A protein surface that mixes small apolar side chains, aromatic rings and scattered charges poses a problem of fit. A binder has to cover the greasy parts without crowding them, while finding partners for the charges and backbone groups that it takes away from water. The surface here belonged to a DUF3572 family protein from Hyphomicrobiales, and the binder was a nanobody. No design was made or assayed, so every structure and binding outcome is a computed prediction.

Target sequence: MPIKERPAERARADDIALQALTFLAGDAERIAGFLEATGLDPSGLRDAVKRADFGAGVLAYLLSDEPLLLVFCAHASVEPATVSRAHDLLSPPVDPDSVVRRAH

Starting nanobody: EVQLQESGGGLVQAGGSLRLSCAASGRNIILYSMGWFRQAPGKEREFVAEIRLSDGSTYYADSVKGRFTISRDNAKNTVYLQMNSLKPEDTAVYYCAAVRLLNRDKYYWGQGTQVTVSS

In silico complex, binder last:
Amino acid sequence: MPIKERPAERARADDIALQALTFLAGDAERIAGFLEATGLDPSGLRDAVKRADFGAGVLAYLLSDEPLLLVFCAHASVEPATVSRAHDLLSPPVDPDSVVRRAH
Amino acid sequence: EVQLQESGGGLVQAGGSLRLSCAASGRNIILYSMGWFRQAPGKEREFVAEIRLSDGSTYYADSVKGRFTISRDNAKNTVYLQMNSLKPEDTAVYYCAAVRLLNRDKYYWGQGTQVTVSS
Repeated sequence: MPIKERPAERARADDIALQALTFLAGDAERIAGFLEATGLDPSGLRDAVKRADFGAGVLAYLLSDEPLLLVFCAHASVEPATVSRAHDLLSPPVDPDSVVRRAH
Repeated sequence: EVQLQESGGGLVQAGGSLRLSCAASGRNIILYSMGWFRQAPGKEREFVAEIRLSDGSTYYADSVKGRFTISRDNAKNTVYLQMNSLKPEDTAVYYCAAVRLLNRDKYYWGQGTQVTVSS
């Protein structure tokens, strides 16, 4: 049944990433920390949210900051392992068009 | 700001091996992709290999697949390029590069390390 559940697993992972972004955006210090760590400003964030890998990036940020991750997990009623699984599900496979490969 | 320091270059005979290292210093290195580029005399800089530090995903230029392996040690903020079965056409200056996962506007570069493969 794992194959039949992959669309539902991905939808859940997308929902966790959306909750994570909402959690960050709902507090001025949280969103400022996210922007600083990712090097984004408001226009860069506007472009970044359109990318397919954005949700994975939000979750990677939370996973890199354990105290913040635990606050989010309490807020969203999820376990840290669930966030880690969602991150893995949202991370794209190795892609020949990777950003580093096309650096200018 | 991220600073990159390469090491491990040198002279090696064809068929030999070298291992390059790139140590990154800065904040939030786990939120970067890191990789290697190379530039031979008279040629444009070309992509070699990359690794996404958050999950370890890798990929390679076709010319090095099966011969080169990129790996990471996140505790040391270091990536490695294991180069096996080296050929004279692998001779180049190898540059380490880093870019933020979510903001690709700025690339960080090392100073480069020379790899020379003799016949």

Numbering runs sequentially along each chain, without an antibody scheme. At the start, the binder's CDR1 and CDR3 loops met the target's helices, while CDR2 and part of the framework met its C-terminal tail. Each variant was compared with the baseline, the best design up to that point. All mutations are in the binder.

## Variant 1: CDR1 and CDR2

I30M, S33G, E50P and S57T came together. Glu50 had hydrogen-bonded to the backbone of target Val100, Ile30 and Ser57 had only grazed the target, and Ser33 had no stable contact. The variant looked like a worse binder than the baseline in the prediction. Pro50 rested against target Val99 and Thr57 against target Val94. Proline cannot replace glutamate's hydrogen bond, a plausible cost, though no mutation was isolated.

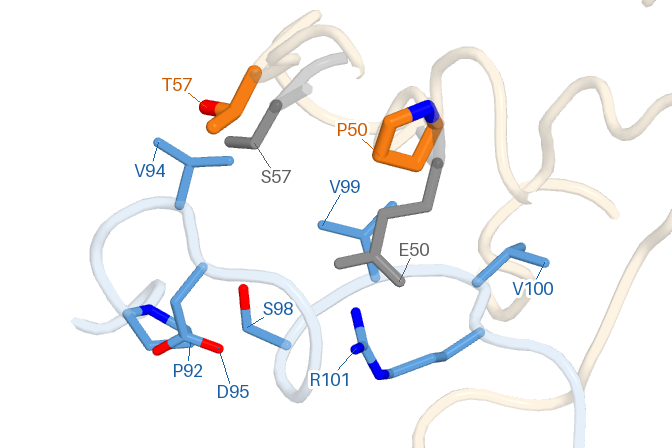
E50P and S57T near target Val94, Val99 and Val100, with old side chains gray, new ones orange and target residues blue. Throughout, dashed lines are the polar contacts of just the one model drawn; the text follows the consensus of the predictions, so the two can differ.

## Variant 2: position 52

R52K replaced a CDR2 arginine that lay against target Pro92 and hydrogen-bonded to its backbone. The modelled interface bound worse. Lys52 found no lasting contact, suggesting that in this pose the backbone was easier to reach with arginine's longer, branched side chain.

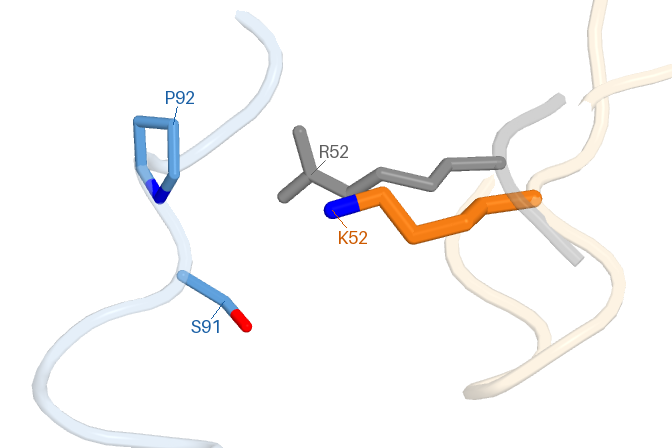
R52K beside target Ser91 and Pro92.

## Variant 3: position 30

I30V removed one carbon from a CDR1 side chain that brushed target Ser64. Predicted affinity improved, and this became the baseline. Val30 brushed the same serine, so the contacts did not explain the gain.

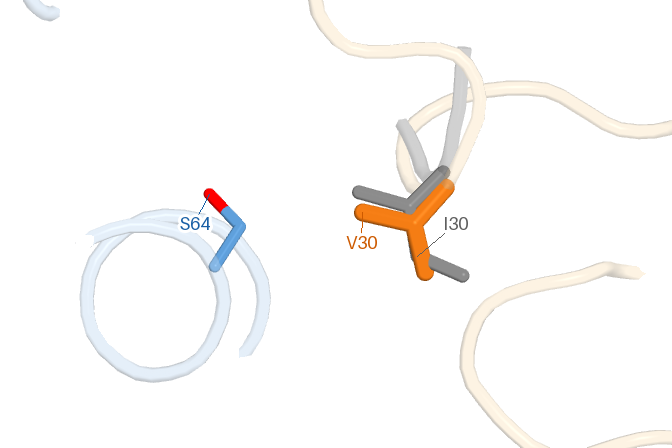
I30V beside target Ser64.

## Variant 4: CDR1 and CDR3

N28A, L31V and D105E were combined. Asn28 had touched target Ala37, Leu31 had sat against target Ala37, Ala60 and Tyr61, and Asp105 had formed a salt bridge with target Arg102. Carrying these mutations, the nanobody was predicted to be a far weaker binder. It could not be placed reliably on the target. Valine may have been too short for leucine's apolar patch, but the other mutations could also have been responsible.

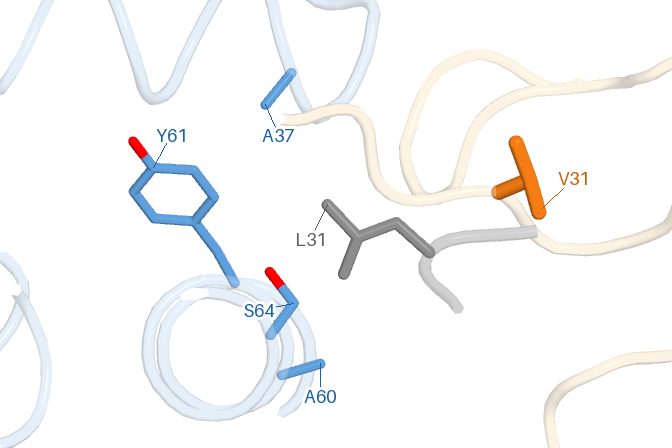
L31V near target Ala37, Ala60 and Tyr61.

## Variant 5: position 52

R52K was tried on the Val30 baseline, where Arg52 still held the backbone of target Pro92. As I read the prediction, this was a large loss for binding. Lys52 only skimmed the proline. Binder Glu50 gained a hydrogen bond to target Ser98 and binder Arg104 a salt bridge to target Asp53, but these apparently did not make up for the lost backbone bond.

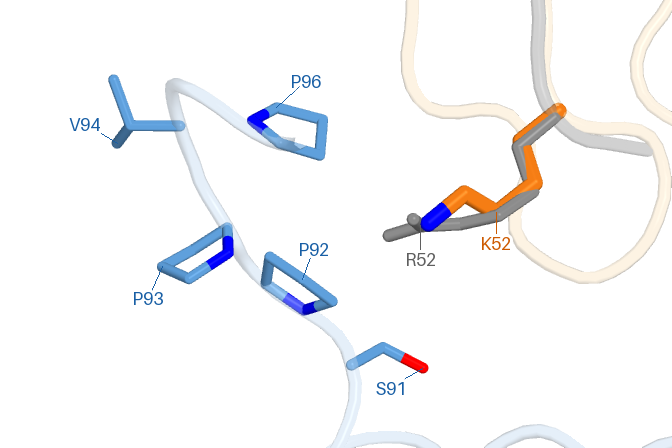
R52K near target Ser91, Pro92 and Pro93.

## Variant 6: all three loops

This variant combined N28T, R52T, V99T and L102F. Asn28 had touched target Ala37, Arg52 had held target Pro92, and Val99 had no regular partner. Leu102 had nestled among target Phe34, Thr38, Leu40, Phe54 and Gly57. The variant looked like a far worse binder in the model, and no dependable pose emerged. Losing Arg52 had already been costly, so the result said little about the other mutations.

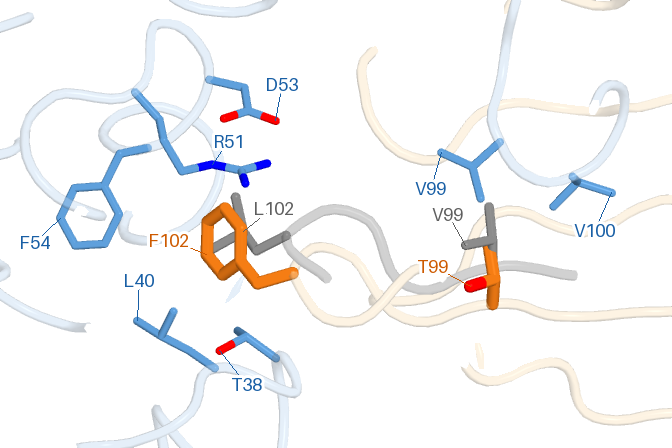
L102F and V99T near target Thr38, Leu40 and Phe54.

## Variant 7: CDR2 and CDR3

Y59D, V99T, L102Y and N103S came next. Tyr59 had lain against target Val94 and Pro96, Val99 had no partner, Leu102 had filled the patch around target Phe54, and Asn103 had hydrogen-bonded to the backbone of target Gly39. The interface was predicted to bind better, and all four mutations entered the baseline.

The pose shifted. Tyr102 met target Thr38, Leu40, Arg51 and Phe54, Ser103 bonded to the backbone of target Thr38, and Asp59 touched target Val99, while Thr99 stayed free. In CDR1, Asn28 and Leu31 left target Ala37, Asn28 bonded to target Ser64, and Val30 settled against target Ala60 and Ser64. A ring at 102 may have suited the broad apolar patch, but the credit belonged to the set.

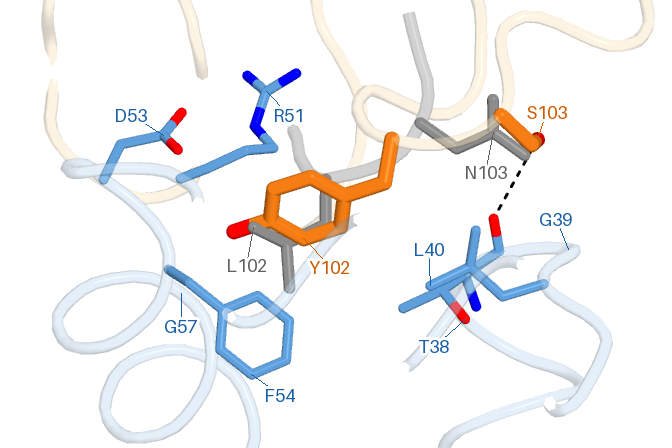
L102Y and N103S near target Thr38, Gly39, Leu40, Arg51 and Phe54.

## Variant 8: CDR1 and CDR3

L31F, Y32D and S103G were introduced together. Leu31 now lay against target Phe34, Gly57 and Tyr61, Tyr32 grazed target Ala37, and Ser103 held the backbone of target Thr38. Predicted affinity fell far below the baseline, and the placement was unreliable. Crowding at 31, a charge at 32 and the missing hydroxyl at 103 were all possible causes.

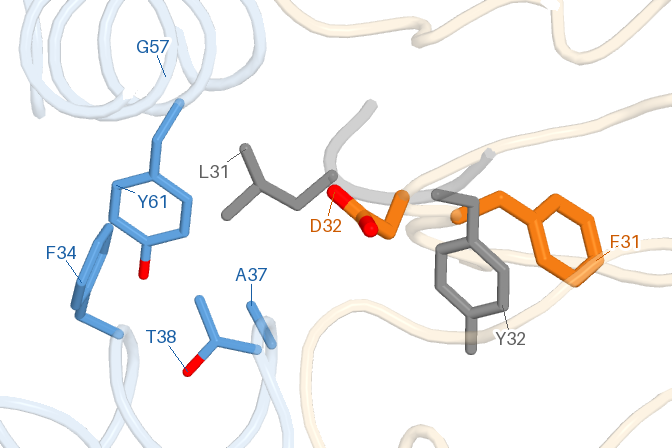
L31F and Y32D, overlaid on the baseline pose, near target Phe34, Ala37, Gly57 and Tyr61.

## Variant 9: position 59

D59Y restored the original tyrosine where aspartate had touched target Val99. With it, the nanobody was probably a far weaker binder, by the model's account. Tyr59 only brushed target Ser98, and the pose moved, separating binder Leu31 from target Phe34 and breaking binder Ser103's bond to target Thr38. Asp59 therefore seemed to support the arrangement reached in variant 7, although its own modest contact did not show how.

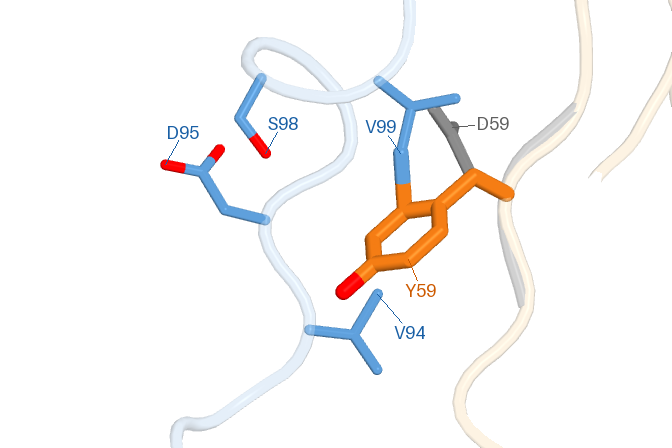
D59Y near target Ser98 and Val99, with the baseline overlaid on the variant's pose.

## Variant 10: all three loops

R27K, L31A, S54N and L101Y were combined. Arg27 had formed a salt bridge with target Glu36, Leu31 had contacted target Phe34, Gly57 and Tyr61, and Ser54's backbone had bonded to target His87. Leu101 had grazed target Arg51 and Asp53. To my eye, the prediction showed a large loss for binding. No trustworthy pose was found. Alanine removes most of leucine's apolar surface, making L31A a reasonable but unproven suspect.

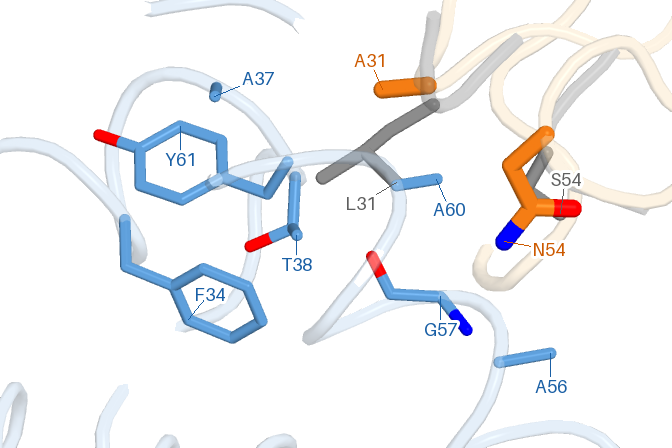
L31A and S54N, overlaid on the baseline pose, with target Phe34, Gly57, Ala60 and Tyr61.

## Variant 11: position 54

S54N was tested alone, at the CDR2 serine whose backbone bonded to target His87. The variant looked like a better binder in the prediction and became the baseline. Asn54 kept that bond and also hydrogen-bonded to both the side chain and backbone of target Asp53, while binder Arg52 lost its contacts with target Arg51 and Asp53. An amide reaches farther than a hydroxyl and can both donate and accept, which probably explained the gain.

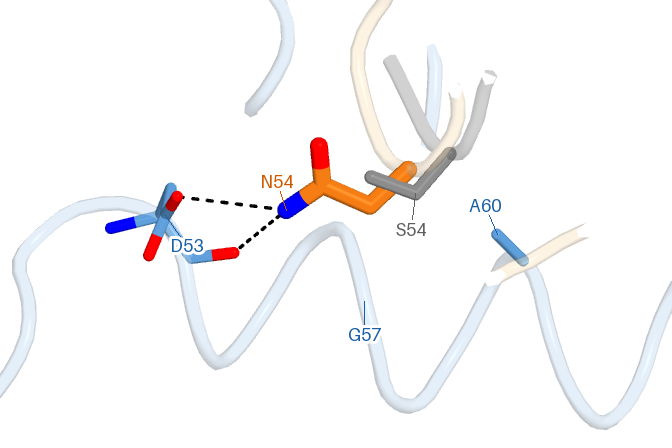
S54N near target Asp53, Gly57 and Ala60.

## Variant 12: position 100

R100H replaced a CDR3 arginine that lay along target Thr38 and Gly39 and bonded to the backbone of target Glu36. The computed interface bound far worse. His100 had no persistent contact, and the pose shifted. Binder Phe37 and Glu50 returned to the target's tail, while binder Leu31 lost target Phe34 and Tyr61. Histidine, short and mostly neutral, probably could not reach the backbone carbonyl that arginine had held.

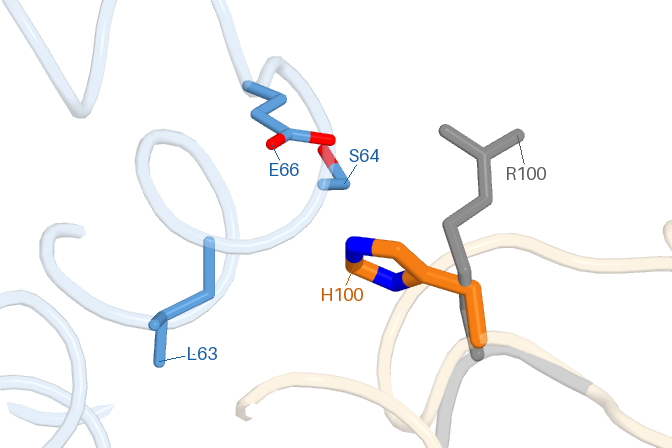
R100H near target Leu63, Ser64 and Glu66, with the baseline overlaid on the variant's pose.

## Variant 13: position 106

K106Q removed the charge from a CDR3 residue with no regular target contact. Predicted affinity was about the same, and the baseline was kept. Gln106 also stayed clear of the target, as expected if this position faced solvent.

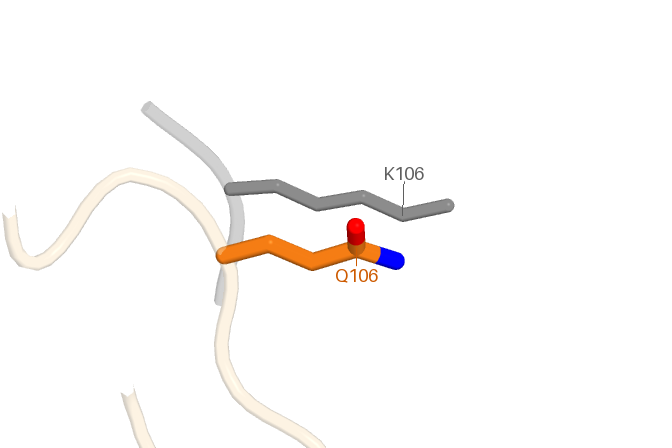
K106Q, with no target residue close enough to be drawn.

## Variant 14: CDR2 and CDR3

N54S, Y102F, S103N and Y107D came together. Asn54 had bonded to target Asp53 and His87, and Ser103 to target Thr38. Tyr102 had covered target Leu40, Arg51 and Phe54 while bonding to the backbone of target Asp53, and Tyr107 had no stable partner. Carrying this set, the nanobody was expected to be a far weaker binder. The model could not settle on a pose. Giving up the side-chain hydrogen bonds to target Asp53 with nothing in their place may have contributed, as may the changes at 103 and 107.

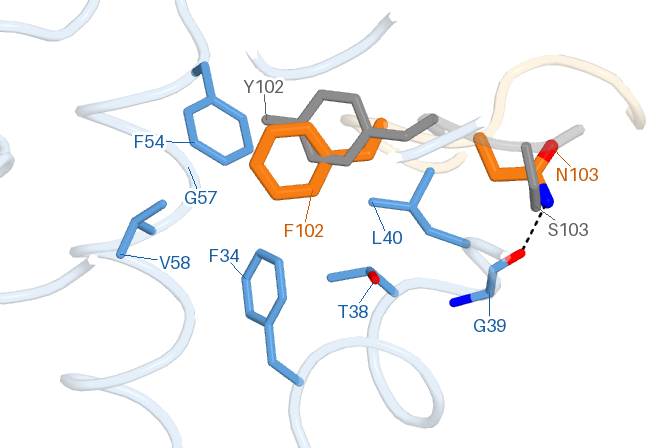
Y102F and S103N near target Thr38, Gly39, Leu40 and Phe54.

## Variant 15: position 100

R100K kept the positive charge of the arginine that contacted target Glu36, Thr38 and Gly39. I took the computed result as a large loss for binding. Lys100 still bonded to the backbone of target Glu36 but lay on target Ala37 and Thr38, and the shifted pose broke the bond between binder Asn54 and target Asp53. Taken with the histidine result, this suggested that arginine's reach and flat guanidinium group mattered beyond charge alone.

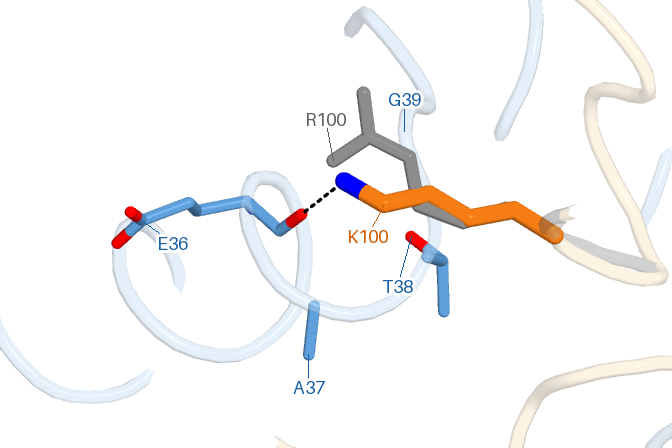
R100K beside target Glu36, Ala37, Thr38 and Gly39.

## Variant 16: position 32

Y32I replaced a CDR1 tyrosine that only grazed target Ala37. The variant looked like a far worse binder in the prediction, with no credible pose. So light a contact did not explain the loss. The ring may have supported the binder's own loops, which would also fit the outcome of variant 8, where it became aspartate.

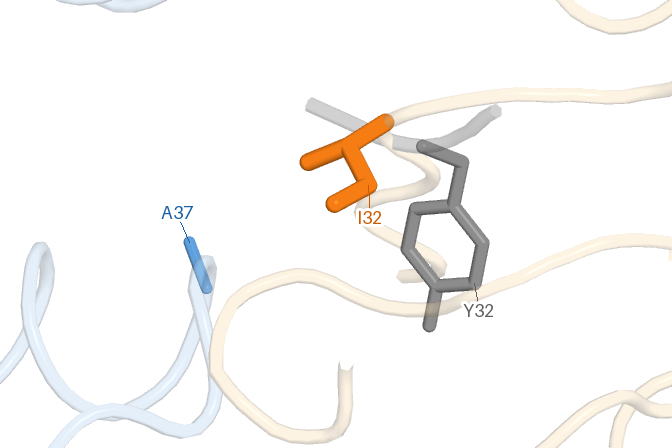
Y32I, overlaid on the baseline pose, near target Ala37.

## Variant 17: CDR2 and CDR3

R52K, N54S and Y102F were combined. Arg52 by now had no steady partner, Asn54 and Tyr102 both bonded to target Asp53, and Tyr102 also covered target Leu40, Arg51 and Phe54. The modelled interface bound better, and all three mutations were kept.

The pose shifted again, returning binder Asn28 and Leu31 to target Ala37. Lys52 formed a salt bridge with target Asp53, despite the like charge of target Arg51 nearby. Ser54 kept the backbone bond to target His87, and Phe102 spread across target Leu40, Arg51, Asp53, Phe54 and Gly57. The salt bridge may have replaced the lost hydrogen bonds, a compensation absent from variant 14, though no mutation was isolated. R52K had hurt in variants 2 and 5, but there arginine had a backbone bond to lose.

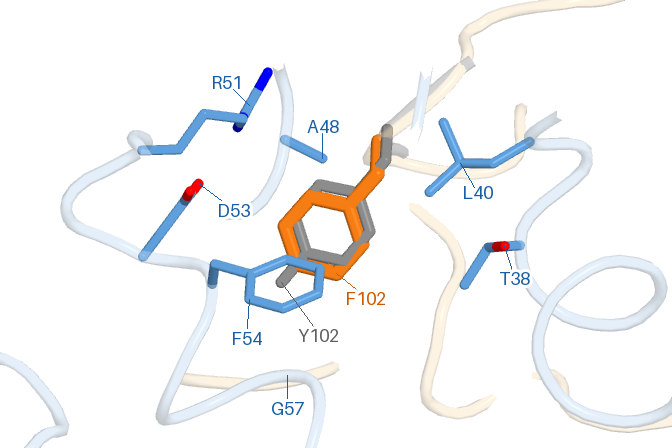
Y102F among target Leu40, Arg51, Asp53, Phe54 and Gly57.

## What the predictions favor

Variant 17 was the best design overall, with a confidently modelled interface and far better predicted binding than the start. It carried I30V, R52K, Y59D, V99T, L102F and N103S.

Final nanobody: EVQLQESGGGLVQAGGSLRLSCAASGRNIVLYSMGWFRQAPGKEREFVAEIKLSDGSTDYADSVKGRFTISRDNAKNTVYLQMNSLKPEDTAVYYCAATRLFSRDKYYWGQGTQVTVSS

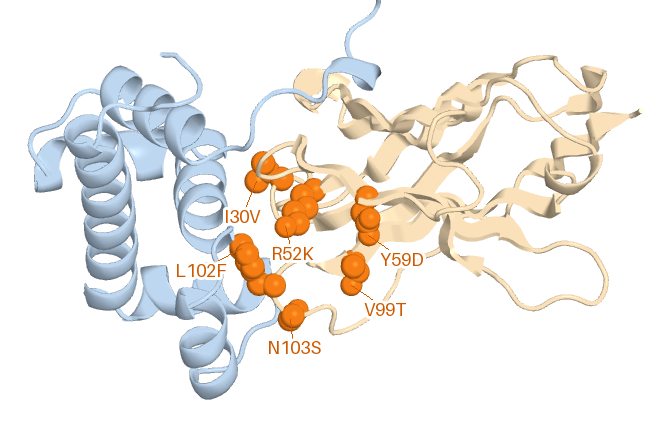
The final complex, with the target pale blue, the binder pale orange and side chains that differ from the start as orange spheres.

The predictions favor apolar cover at two places: an aromatic ring at binder position 102 over target Leu40, Phe54 and Gly57, and Val30 and Leu31 in CDR1 against target Ala37, Ala60, Tyr61 and Ser64. They favor Arg100 and Ser103 as hydrogen-bond donors to the backbone of target Glu36 and Thr38. Target Asp53 appears to want a polar partner from CDR2, either Lys52 or Asn54, while the binder's backbone at 54 holds target His87.

The models argue against replacing binder Arg100, even with lysine, replacing Tyr32, or restoring Tyr59 in the later pose. Every variant that resized Leu31 also fared badly, though always alongside other mutations. Binder position 106 tolerated the loss of its charge. Elsewhere, even a conservative mutation is best judged by what the residue touches in the current pose.